# Reading a Nanobody Interface, One Mutation at a Time

Target, a phage tail assembly chaperone from Thalassolituus: MNALCKNPKYNANGSIDVDVNHPIHGWIPFTASPTDTESHGLLIYQAAVSGAYGDVAPYIKSQEEIMSEVLAERDRRVYSIDQVAMNPIRWGALTDEEKAAMSEARDSLLAIEQQAGFPENIIWPDMPVNI

Starting binder, a nanobody, with residues numbered sequentially along the chain: QVQLVESGGGLVQAGGSLRLSCAASRSISSFLFIGWYRQAPGKQRELVADIMFGDITGYADSVKGRFTIARDNAKNTAYLQMNSLKPEDTAVYYCNAVYPLANGEELWGQGTQVTVSS

Co-folded model of the target and the binder:
């Protein structure tokens, strides 16, 4: 007898998608949530987590999601550098070595898309002293 | 132990209606499927109708448009409304429920006779 459910996969929000073997419609999609208000959804979730339907496949981010996250992090880091660079008192208090490190980090961040590993494997530049 | 108890069967003239009930001894929201099979003498048991959680229903082609399955979670009961009954609908009707477990544990009622006279 075939399994009642198959192909369990996590979603981004922690719910689990499965295929349910409907006796007339065949395999149909169903989403089980750990916070489901009805018992059958919670029971399917618990069975999936226990391995009853096989190993639950992890959630896989799309390339677009990964790229978006990398560019958002790049922007956060550039902003932090620019807050110091736009303040004459804070910038003026830095040594020449520190100014060079800030400029080099900023240049590396602006060129983040040119890394061979972009977007999946990013080498983040060292950030200068906490600002 | 969970039990399923059918009621509502009986003798009816062709063109008539019956409503079958399947009462569960615990919440029917625990079942993935609840529904009805039937078996006529000399034939194999066949699925008539079922309802999956989320109100996804399925009907055998022979009953589409005439039979309607519904559930009432508050009463722990599933219903099969059978309209425009035909002599070929004569059978023992069984309630069936399936748990969301790896093996799809099934529960069966004892059956209720439906007889449709011409």
């Amino acid at each position: 007898m075939n399994a009642l459910c198959k192909n369990p996969k996590y979603n981004a929000n922690g719910s689990i998608d499965v295929d349910v073997n409907h006796p007339i419609h065949g395999w149909i999609p169903f989403t089980a949530s750990p916070t489901d208000t009805e018992s059958h959804g919670l029971l399917i979730y618990q069975a999936a987590v226990s391995g009853a339907y096989g190993d639950v496949a992890p959630y896989i981010k799309s390339q677009e999601e990964i790229m978006s996250e990398v560019l958002a992090e790049r922007d956060r880091r550039v902003y932090s550098i620019d807050q110091v660079a736009m303040n004459p008192i804070r910038w003026g208090a830095l040594t020449d070595e520190e100014k060079a490190a800030m400029s080099e980090a900023r240049d590396s961040l602006l060129a983040i898309e040119q890394q061979a590993g972009f977007p999946e494997n990013i080498i983040w530049p060292d950030m200068p002293v906490n600002i | 132990q969970v039990q399923l108890v059918e009621s509502g069967g009986g003798l009816v003239q062709a063109g008539g209606s019956l409503r079958l009930s399947c009462a569960a001894s615990r919440s029917i929201s625990s079942f993935l499927f609840i529904g009805w099979y039937r078996q006529a003498p000399g034939k194999q048991r066949e699925l008539v109708a079922d309802i999956m959680f989320g109100d996804i229903t399925g009907y055998a082609d022979s009953v589409k448009g005439r039979f309607t399955i519904a559930r009432d979670n508050a009463k722990n009961t599933a219903y099969l409304q059978m309209n425009s009954l035909k002599p070929e609908d004569t059978a023992v009707y069984y309630c069936n429920a399936v748990y969301p477990l790896a093996n799809g544990e099934e529960l069966w009622g004892q059956g209720t006779q439906v007889t449709v006279s011409s």

Every structure and every verdict below is computed: a forecast of how binding changes, not a measurement of it.

## Step 1: positions 33, 58 and 104

Take the starting design as the incumbent and change one residue in each binding loop: F to N at position 33 in CDR1, G to M at position 58 in CDR2, and G to M at position 104 in CDR3. Is this trio a neutral change as far as binding goes?

No, it's predicted to be detrimental, and the incumbent stays. Why? The contacts can't tell us. The model finds no placement it trusts for these residues, either before or after the change. Nor can we say which of the three does the harm, since they arrive together. All we learn is that the combination is disfavored.

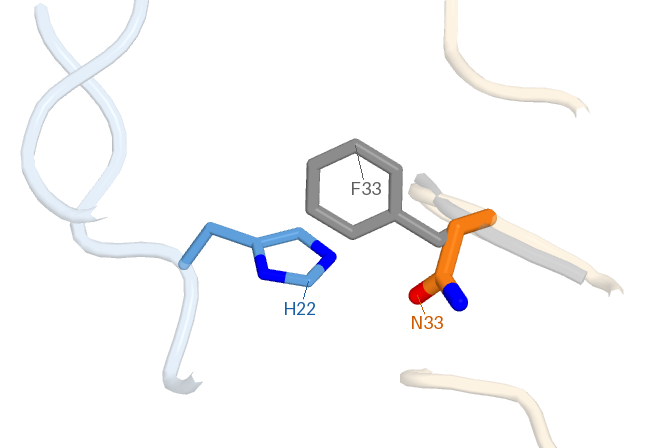
Close-up of F to N at position 33, with the old binder laid onto the new pose; the old side chain is gray, the new one orange, and the target's H22 blue. These views use one predicted model apiece and draw its polar contacts as dashes; some don't hold up in repeat predictions, and the text doesn't count them.

## Step 2: position 52

Now a single mutation to the same starting design: M to F at position 52, in CDR2. Would you be able to tell me whether it damages the interface between this binder and the target?

No damage is expected; predicted binding holds at about the same level. The incumbent is kept. Yet something does change in the model. M52 has no reliable placement, while F52 is placed against the target's H22, H25 and I28. An aromatic ring is at home beside histidines and an isoleucine, so the contact is plausible chemistry. Still, a contact we can see is not automatically a gain in predicted binding.

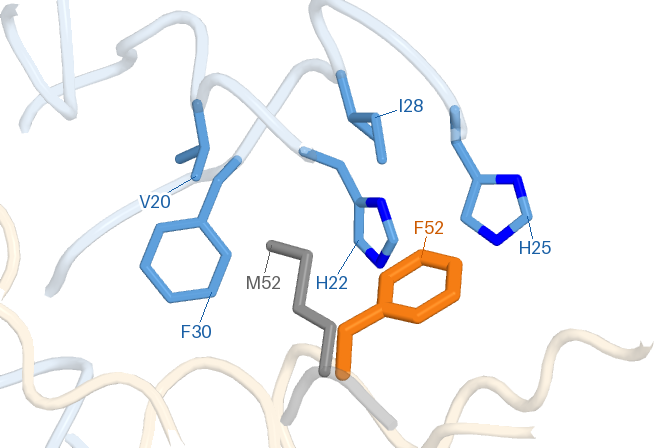
Close-up of M to F at position 52, with the target's V20, H22, H25, I28 and F30.

## Step 3: positions 33, 54 and 101

Three mutations again: F to S at position 33 in CDR1, G to R at position 54 in CDR2, and L to V at position 101 in CDR3. What's their combined effect on binding to the target?

Positive, by prediction. This is a plain improvement, and the triple mutant becomes the incumbent. But look at how little the new residues do. S33 holds no lasting contact with the target, R54 only grazes P29, and V101 only grazes L43. Those touches are too thin to explain the gain, and nothing here separates one mutation's share from another's. Carry all three forward, and keep an eye on S33 and R54.

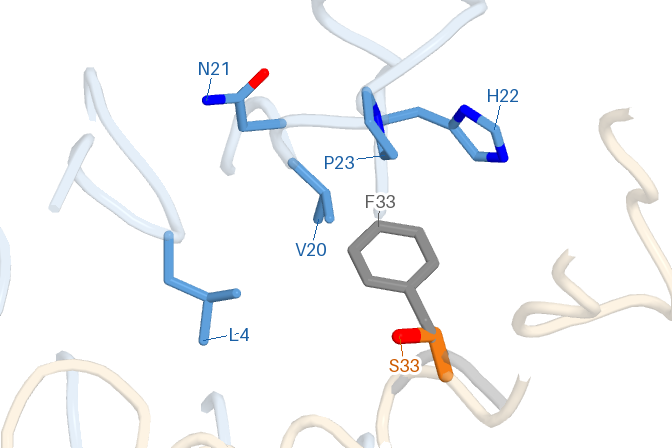
Close-up of F to S at position 33, with the target's L4, V20, N21, H22 and P23.

## Step 4: position 58

In the new incumbent, G58 in CDR2 lies lightly against the target's H22, I24 and H25. Suppose we fill that spot with a larger, greasy side chain, G to L at position 58. Does the variant represent an improvement in binding to the target?

No, a regression is predicted, so G58 stays. With leucine there, the model no longer commits to a placement. Glycine has no side chain and leucine has a bulky one, so the likely reason is size: a residue already touching the target may have no room to grow.

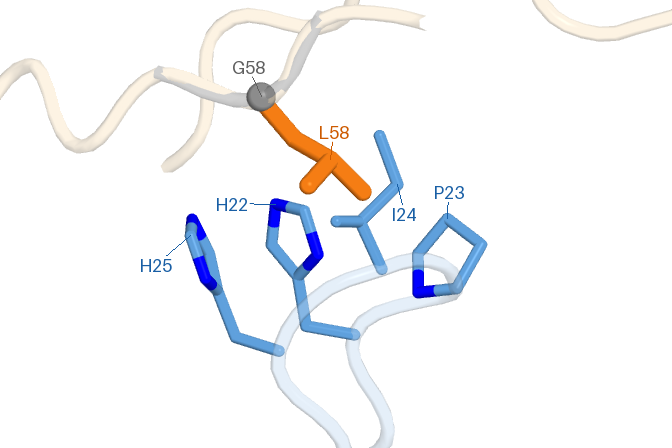
Close-up of G to L at position 58, with the variant laid onto the earlier design's pose and the target's H22, P23, I24 and H25.

## Step 5: position 58 again

Perhaps leucine is simply too big. Try something smaller in the same incumbent: G to V at position 58. Any binding penalty?

Yes, and a large one is predicted. The incumbent is unchanged. Once more the light contacts of G58 with H22, I24 and H25 give way to a residue the model can't place with confidence. Notice that valine, though smaller than leucine, fares no better here. That fits the idea that any sizeable side chain crowds this position, though it remains an inference.

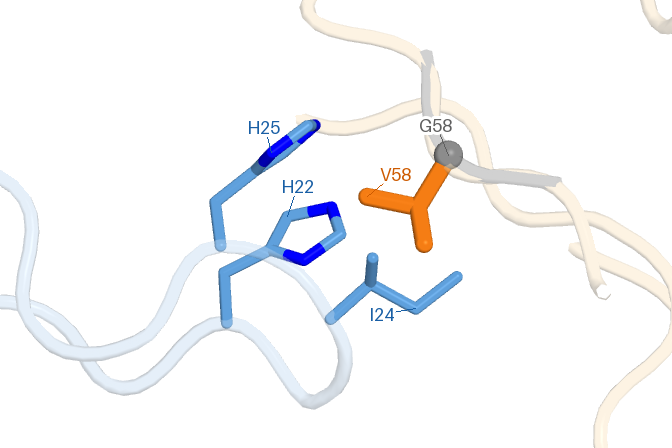
Close-up of G to V at position 58, with the variant laid onto the earlier design's pose and the target's H22, I24 and H25.

## Step 6: positions 50, 59 and 106

Let's look next to G58. In the incumbent, D50 in CDR2 hydrogen-bonds to the target's H22, Y59 in CDR2 grazes I24, and E106 in CDR3 has no lasting contact. The mutations are D to R at position 50, Y to K at position 59, and E to Y at position 106. Are they, taken together, neutral as far as binding goes?

No, they are predicted to be strongly detrimental, and the incumbent stays. None of the three new residues gets a trustworthy placement, and the hydrogen bond to H22 goes with D50. Losing that bond may well matter, as the negative charge at position 50 becomes a positive one. But three residues change at once, so we need a cleaner test.

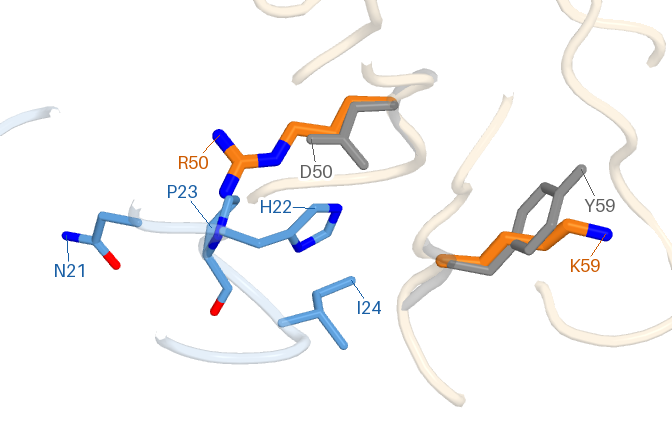
Close-up of D to R at position 50 and Y to K at position 59, with the variant laid onto the earlier design's pose and the target's N21, H22, P23 and I24.

## Step 7: position 50 alone

Here is that test: D to K at position 50, and nothing else. Would you be able to tell me whether it damages the interface between this binder and the target?

Yes, binding is predicted to suffer, and D50 is retained. The bond between D50 and the target's H22 disappears, and K50 has no confident placement. Lysine swaps a negative charge for a positive one, which probably suits a neighboring histidine less well. This time the loss belongs to position 50 by itself.

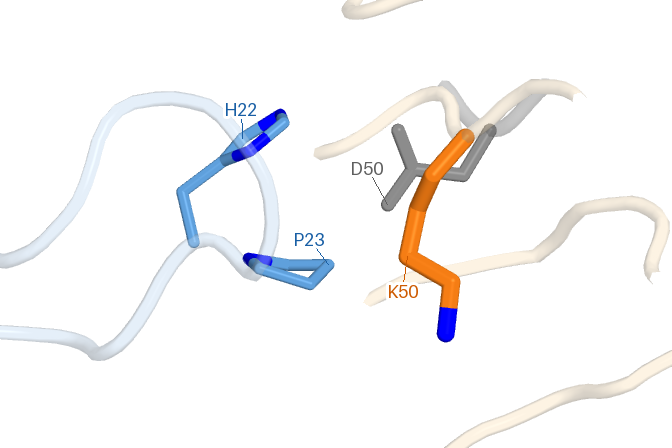
Close-up of D to K at position 50, with the target's H22 and P23.

## Step 8: position 50 once more

Is a positive charge the only problem, or does the acid itself matter? Try D to S at position 50, a small side chain that is polar but uncharged. What's its effect on binding to the target?

Negative, again by prediction, and the incumbent holds its place. Serine can form hydrogen bonds in principle, but the model shows none to H22 and gives S50 no dependable position. Serine is both shorter than aspartate and uncharged, and either difference could be responsible.

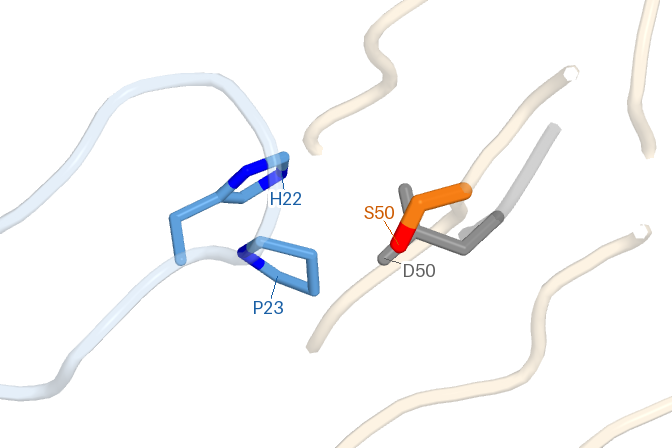
Close-up of D to S at position 50, with the target's H22 and P23.

## Step 9: positions 52, 101 and 103

Back to M52, which in the incumbent rests against the target's V20 and H22. Two CDR3 neighbors change with it: V101, which lightly touches L43, and N103, which lightly touches L4 and A52 of the target. The mutations are M to F at position 52, V to G at 101, and N to D at 103. Does this variant represent an improvement in binding to the target?

No, a regression is predicted; the incumbent carries on. All three sets of contacts lose their confident placement. Glycine removes valine's greasy side chain, and aspartate adds a charge, so there are several suspects and no way to choose among them. Phenylalanine at position 52 was about neutral in the starting design, but that was a different background.

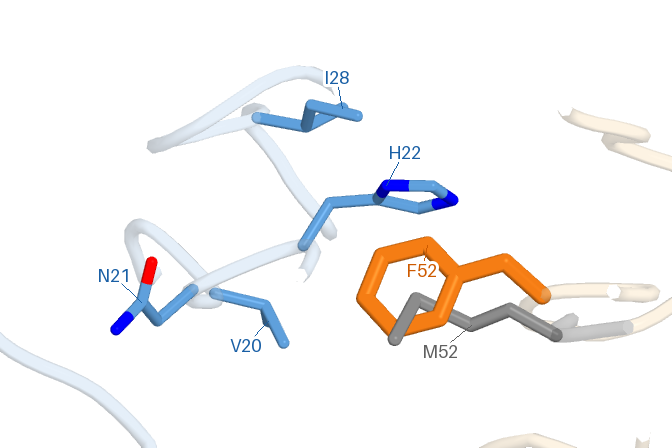
Close-up of M to F at position 52, with the target's V20, N21, H22 and I28.

## Step 10: position 52 alone

Keep the position and change the shape: M to I at position 52, giving a branched, more compact greasy side chain. Any binding penalty?

None; it's a predicted bonus, and a large one. I52 joins the incumbent. What has moved? The whole pose shifts. M52's packing on V20 and H22 is replaced by I52 packing on H25, while the binder's L47 lets go of P23 and I24, and D50 gives up its bond to H22. In return, S29 in CDR1 packs on E38 and hydrogen-bonds with S39. The new polar contacts at S29 probably outweigh the packing that is lost, so this mutation seems to act through the pose as much as through its own side chain.

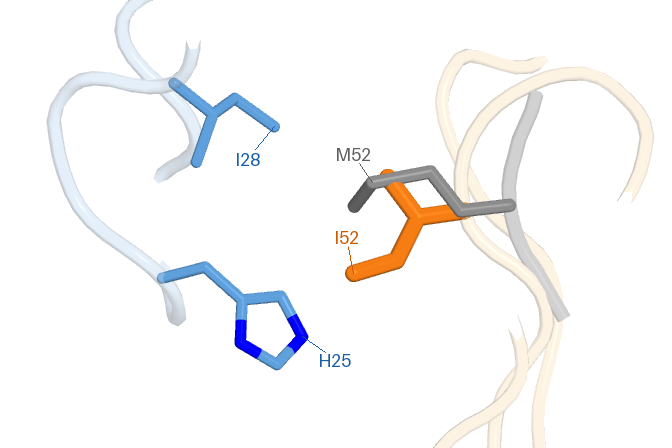
Close-up of M to I at position 52, with the old binder laid onto the new pose and the target's H25 and I28.

## Step 11: position 53

Next door in CDR2, F53 packs on a greasy patch of the target: V20, I28, F30 and H40. Is F to M at position 53 a neutral change as far as binding goes?

No, it's predicted to be detrimental, so F53 stays. Yet M53 touches the very same four residues. The differences lie elsewhere: L32 gains packing on H22, while Y37 loses I24 and E106 loses P23. Methionine is greasy but not aromatic, so perhaps the ring is the better partner for this patch, even where the list of neighbors is identical.

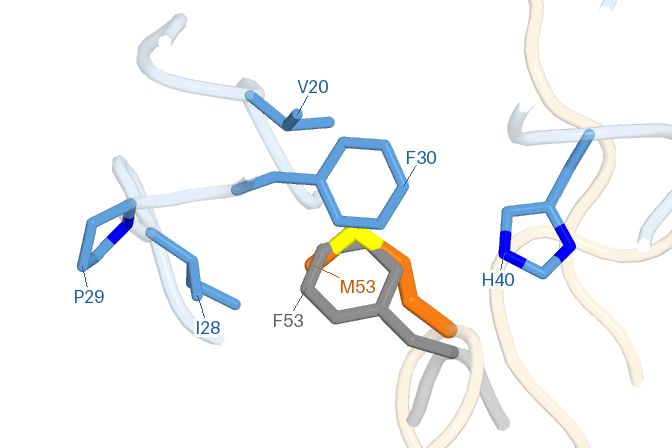
Close-up of F to M at position 53, with the target's V20, I28, P29, F30 and H40.

## Step 12: position 98

Over in CDR3, V98 packs on the target's P23. Put in something larger, V to F at position 98. Would you be able to tell me whether it damages the interface between this binder and the target?

It doesn't appear to; predicted binding stays about the same, and the incumbent keeps its valine. F98 reaches further, touching L4 and H22 as well as P23, and P100 picks up I44. Against that, F53 loses its packing on V20. The gains and the loss may roughly cancel.

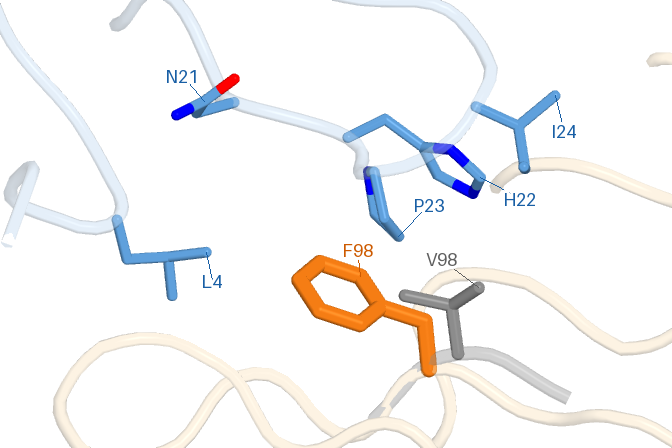
Close-up of V to F at position 98, with the target's L4, N21, H22, P23 and I24.

## Step 13: position 33

S33 in CDR1 has become a real contact since the pose shifted: it hydrogen-bonds to the target's H22 and packs on it. Now add a single methyl group, S to T at position 33. What's the effect on binding to the target?

Negative, and strongly so by prediction. S33 remains in the incumbent. The puzzle is that T33 keeps both the hydrogen bond and the packing on H22. The listed contacts don't explain the drop. Threonine's extra bulk is a possible culprit, but no more than that.

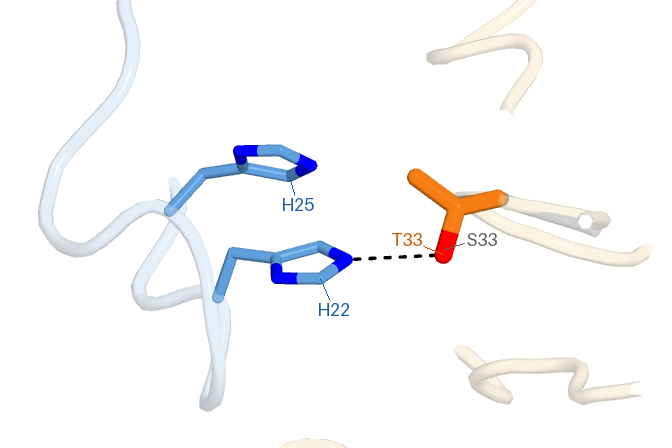
Close-up of S to T at position 33, with the target's H22 and H25.

## Step 14: positions 30, 52 and 53

Three polar-leaning mutations come together: S to Q at position 30 in CDR1, I to T at position 52, and F to Y at position 53. In the incumbent, S30 grazes S39 and H40, I52 packs on H25, and F53 covers V20, I28, F30 and H40. Does the variant represent an improvement in binding to the target?

No, a severe regression is predicted, and the incumbent is untouched. The model loses confidence in the placement of all three. Threonine and tyrosine each bring a hydroxyl group to a place where greasy contacts had formed, which may be part of the trouble. The share owed to each mutation stays unknown.

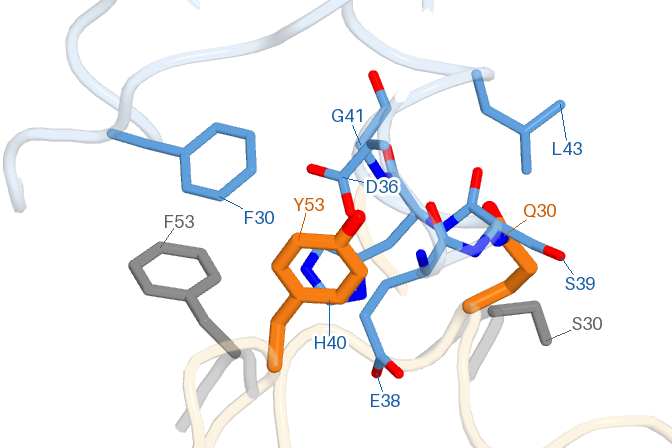
Close-up of F to Y at position 53 and S to Q at position 30, with the variant laid onto the earlier design's pose and the target's F30, D36, E38, S39, H40, G41 and L43.

## Step 15: position 106

E106 in CDR3 now packs on the target's P23 and I24, an odd place for a charged residue. Consider E to M at position 106. Any binding penalty?

None; it's a predicted bonus, a plain improvement, and M106 enters the incumbent. It packs on the same P23 and I24, and A102 gains packing on A3, although S33 loses its packing on H22 and Y37 loses I24. The likely reason is polarity: an uncharged, greasy side chain suits a proline and an isoleucine better than a negative charge does.

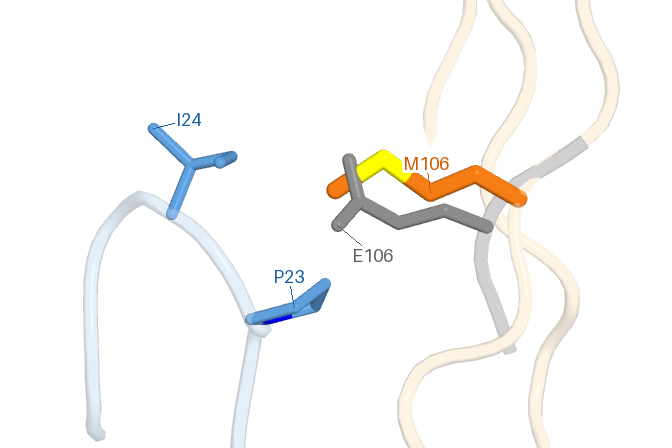
Close-up of E to M at position 106, with the target's P23 and I24.

## Step 16: positions 31, 50 and 52

Now three modest trims: F to A at position 31 in CDR1, D to N at position 50, and I to V at position 52. In the incumbent, F31 bonds to H40 through its backbone, D50 hydrogen-bonds to and packs on H25, and I52 packs on H25 and I28. Is the trio neutral as far as binding goes?

No, it's predicted to be highly detrimental, and the incumbent stays. The backbone bond at position 31 survives, and N50 keeps its hydrogen bond but not its packing. V52 only skims H25 and I28. Meanwhile R54 drops its salt bridge with E38 and its bond to T37. That lost charge pairing probably hurts, but we can't assign the blame to any one mutation.

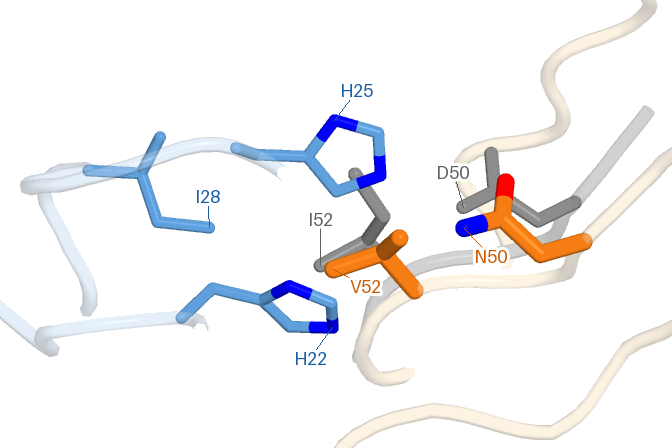
Close-up of I to V at position 52 and D to N at position 50, with the target's H22, H25 and I28.

## Step 17: positions 31, 54 and 100

That brings us to R54 itself, which in the incumbent forms salt bridges with D36 and E38, hydrogen-bonds to T37 and packs on E38. The mutations are F to S at position 31, R to K at position 54, and P to V at position 100 in CDR3. Would you be able to tell me whether they damage the interface between this binder and the target?

Yes, binding is predicted to suffer, and the incumbent remains. K54 has the same charge as arginine, but keeps only the packing on E38. V100 actually gains neighbors, adding L43 and I44 to H40, and position 31 keeps its backbone bond. S29 loses a bond to S39's backbone, and A102 loses A3. The thinner polar network around D36, T37 and E38 is a reasonable suspect, not a proven one.

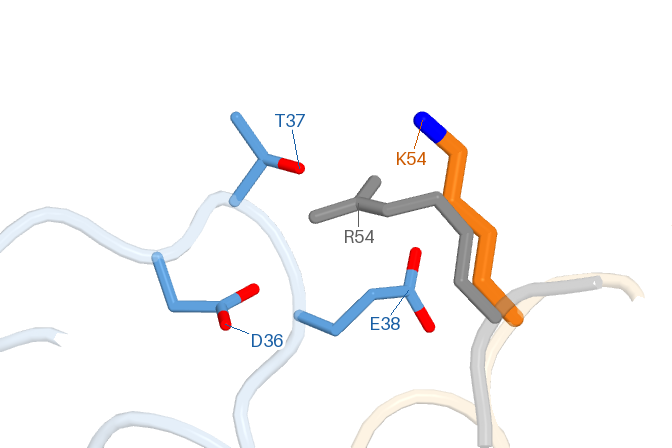
Close-up of R to K at position 54, with the target's D36, T37 and E38.

## What this target wants from a binder

The incumbent left standing is the overall best, predicted to bind far better than the starting design. It carries S33, I52, R54, V101 and M106: QVQLVESGGGLVQAGGSLRLSCAASRSISSFLSIGWYRQAPGKQRELVADIIFRDITGYADSVKGRFTIARDNAKNTAYLQMNSLKPEDTAVYYCNAVYPVANGEMLWGQGTQVTVSS

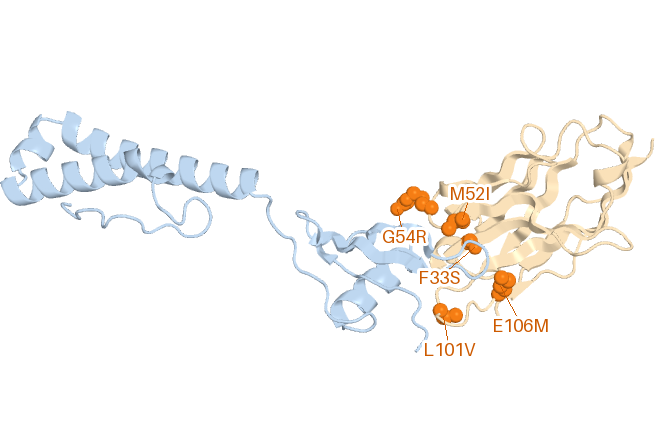
The whole final complex, with the target in pale blue, the binder in pale orange, and the side chains that differ from the start as orange spheres.

So what do the predictions favor? Around the target's H22 to H25 loop, they favor a small serine at position 33, an aspartate at position 50 and a bare glycine at position 58. Every replacement tried at 50 or 58 loses, alone or in company, so avoid positive charge at the first and added bulk at the second. At the edge of that loop, P23 and I24 favor an uncharged, greasy residue such as M106.

On the greasy patch of V20, I28 and F30, with H40 beside it, they favor phenylalanine at position 53, with isoleucine at 52 reaching H25 and I28. Valine and threonine at 52 appear only in losing groups, so the case against them is suggestive.

Along the acidic stretch of D36 and E38, they favor a positive charge, with R54 in the lead and the framework's R71 also pairing with E38. Lysine looks weaker at 54, though it was never tested alone. Next to it, S29 supplies hydrogen bonds to S39 and H40, which makes the pose that supports them worth protecting.

Some positions look more forgiving. Position 98 accepts valine or phenylalanine about equally, and position 31 keeps its bond to H40 whatever its side chain, though its replacements were tried only in losing groups. And remember T33 and M53: keeping the same contacts does not guarantee keeping the predicted binding.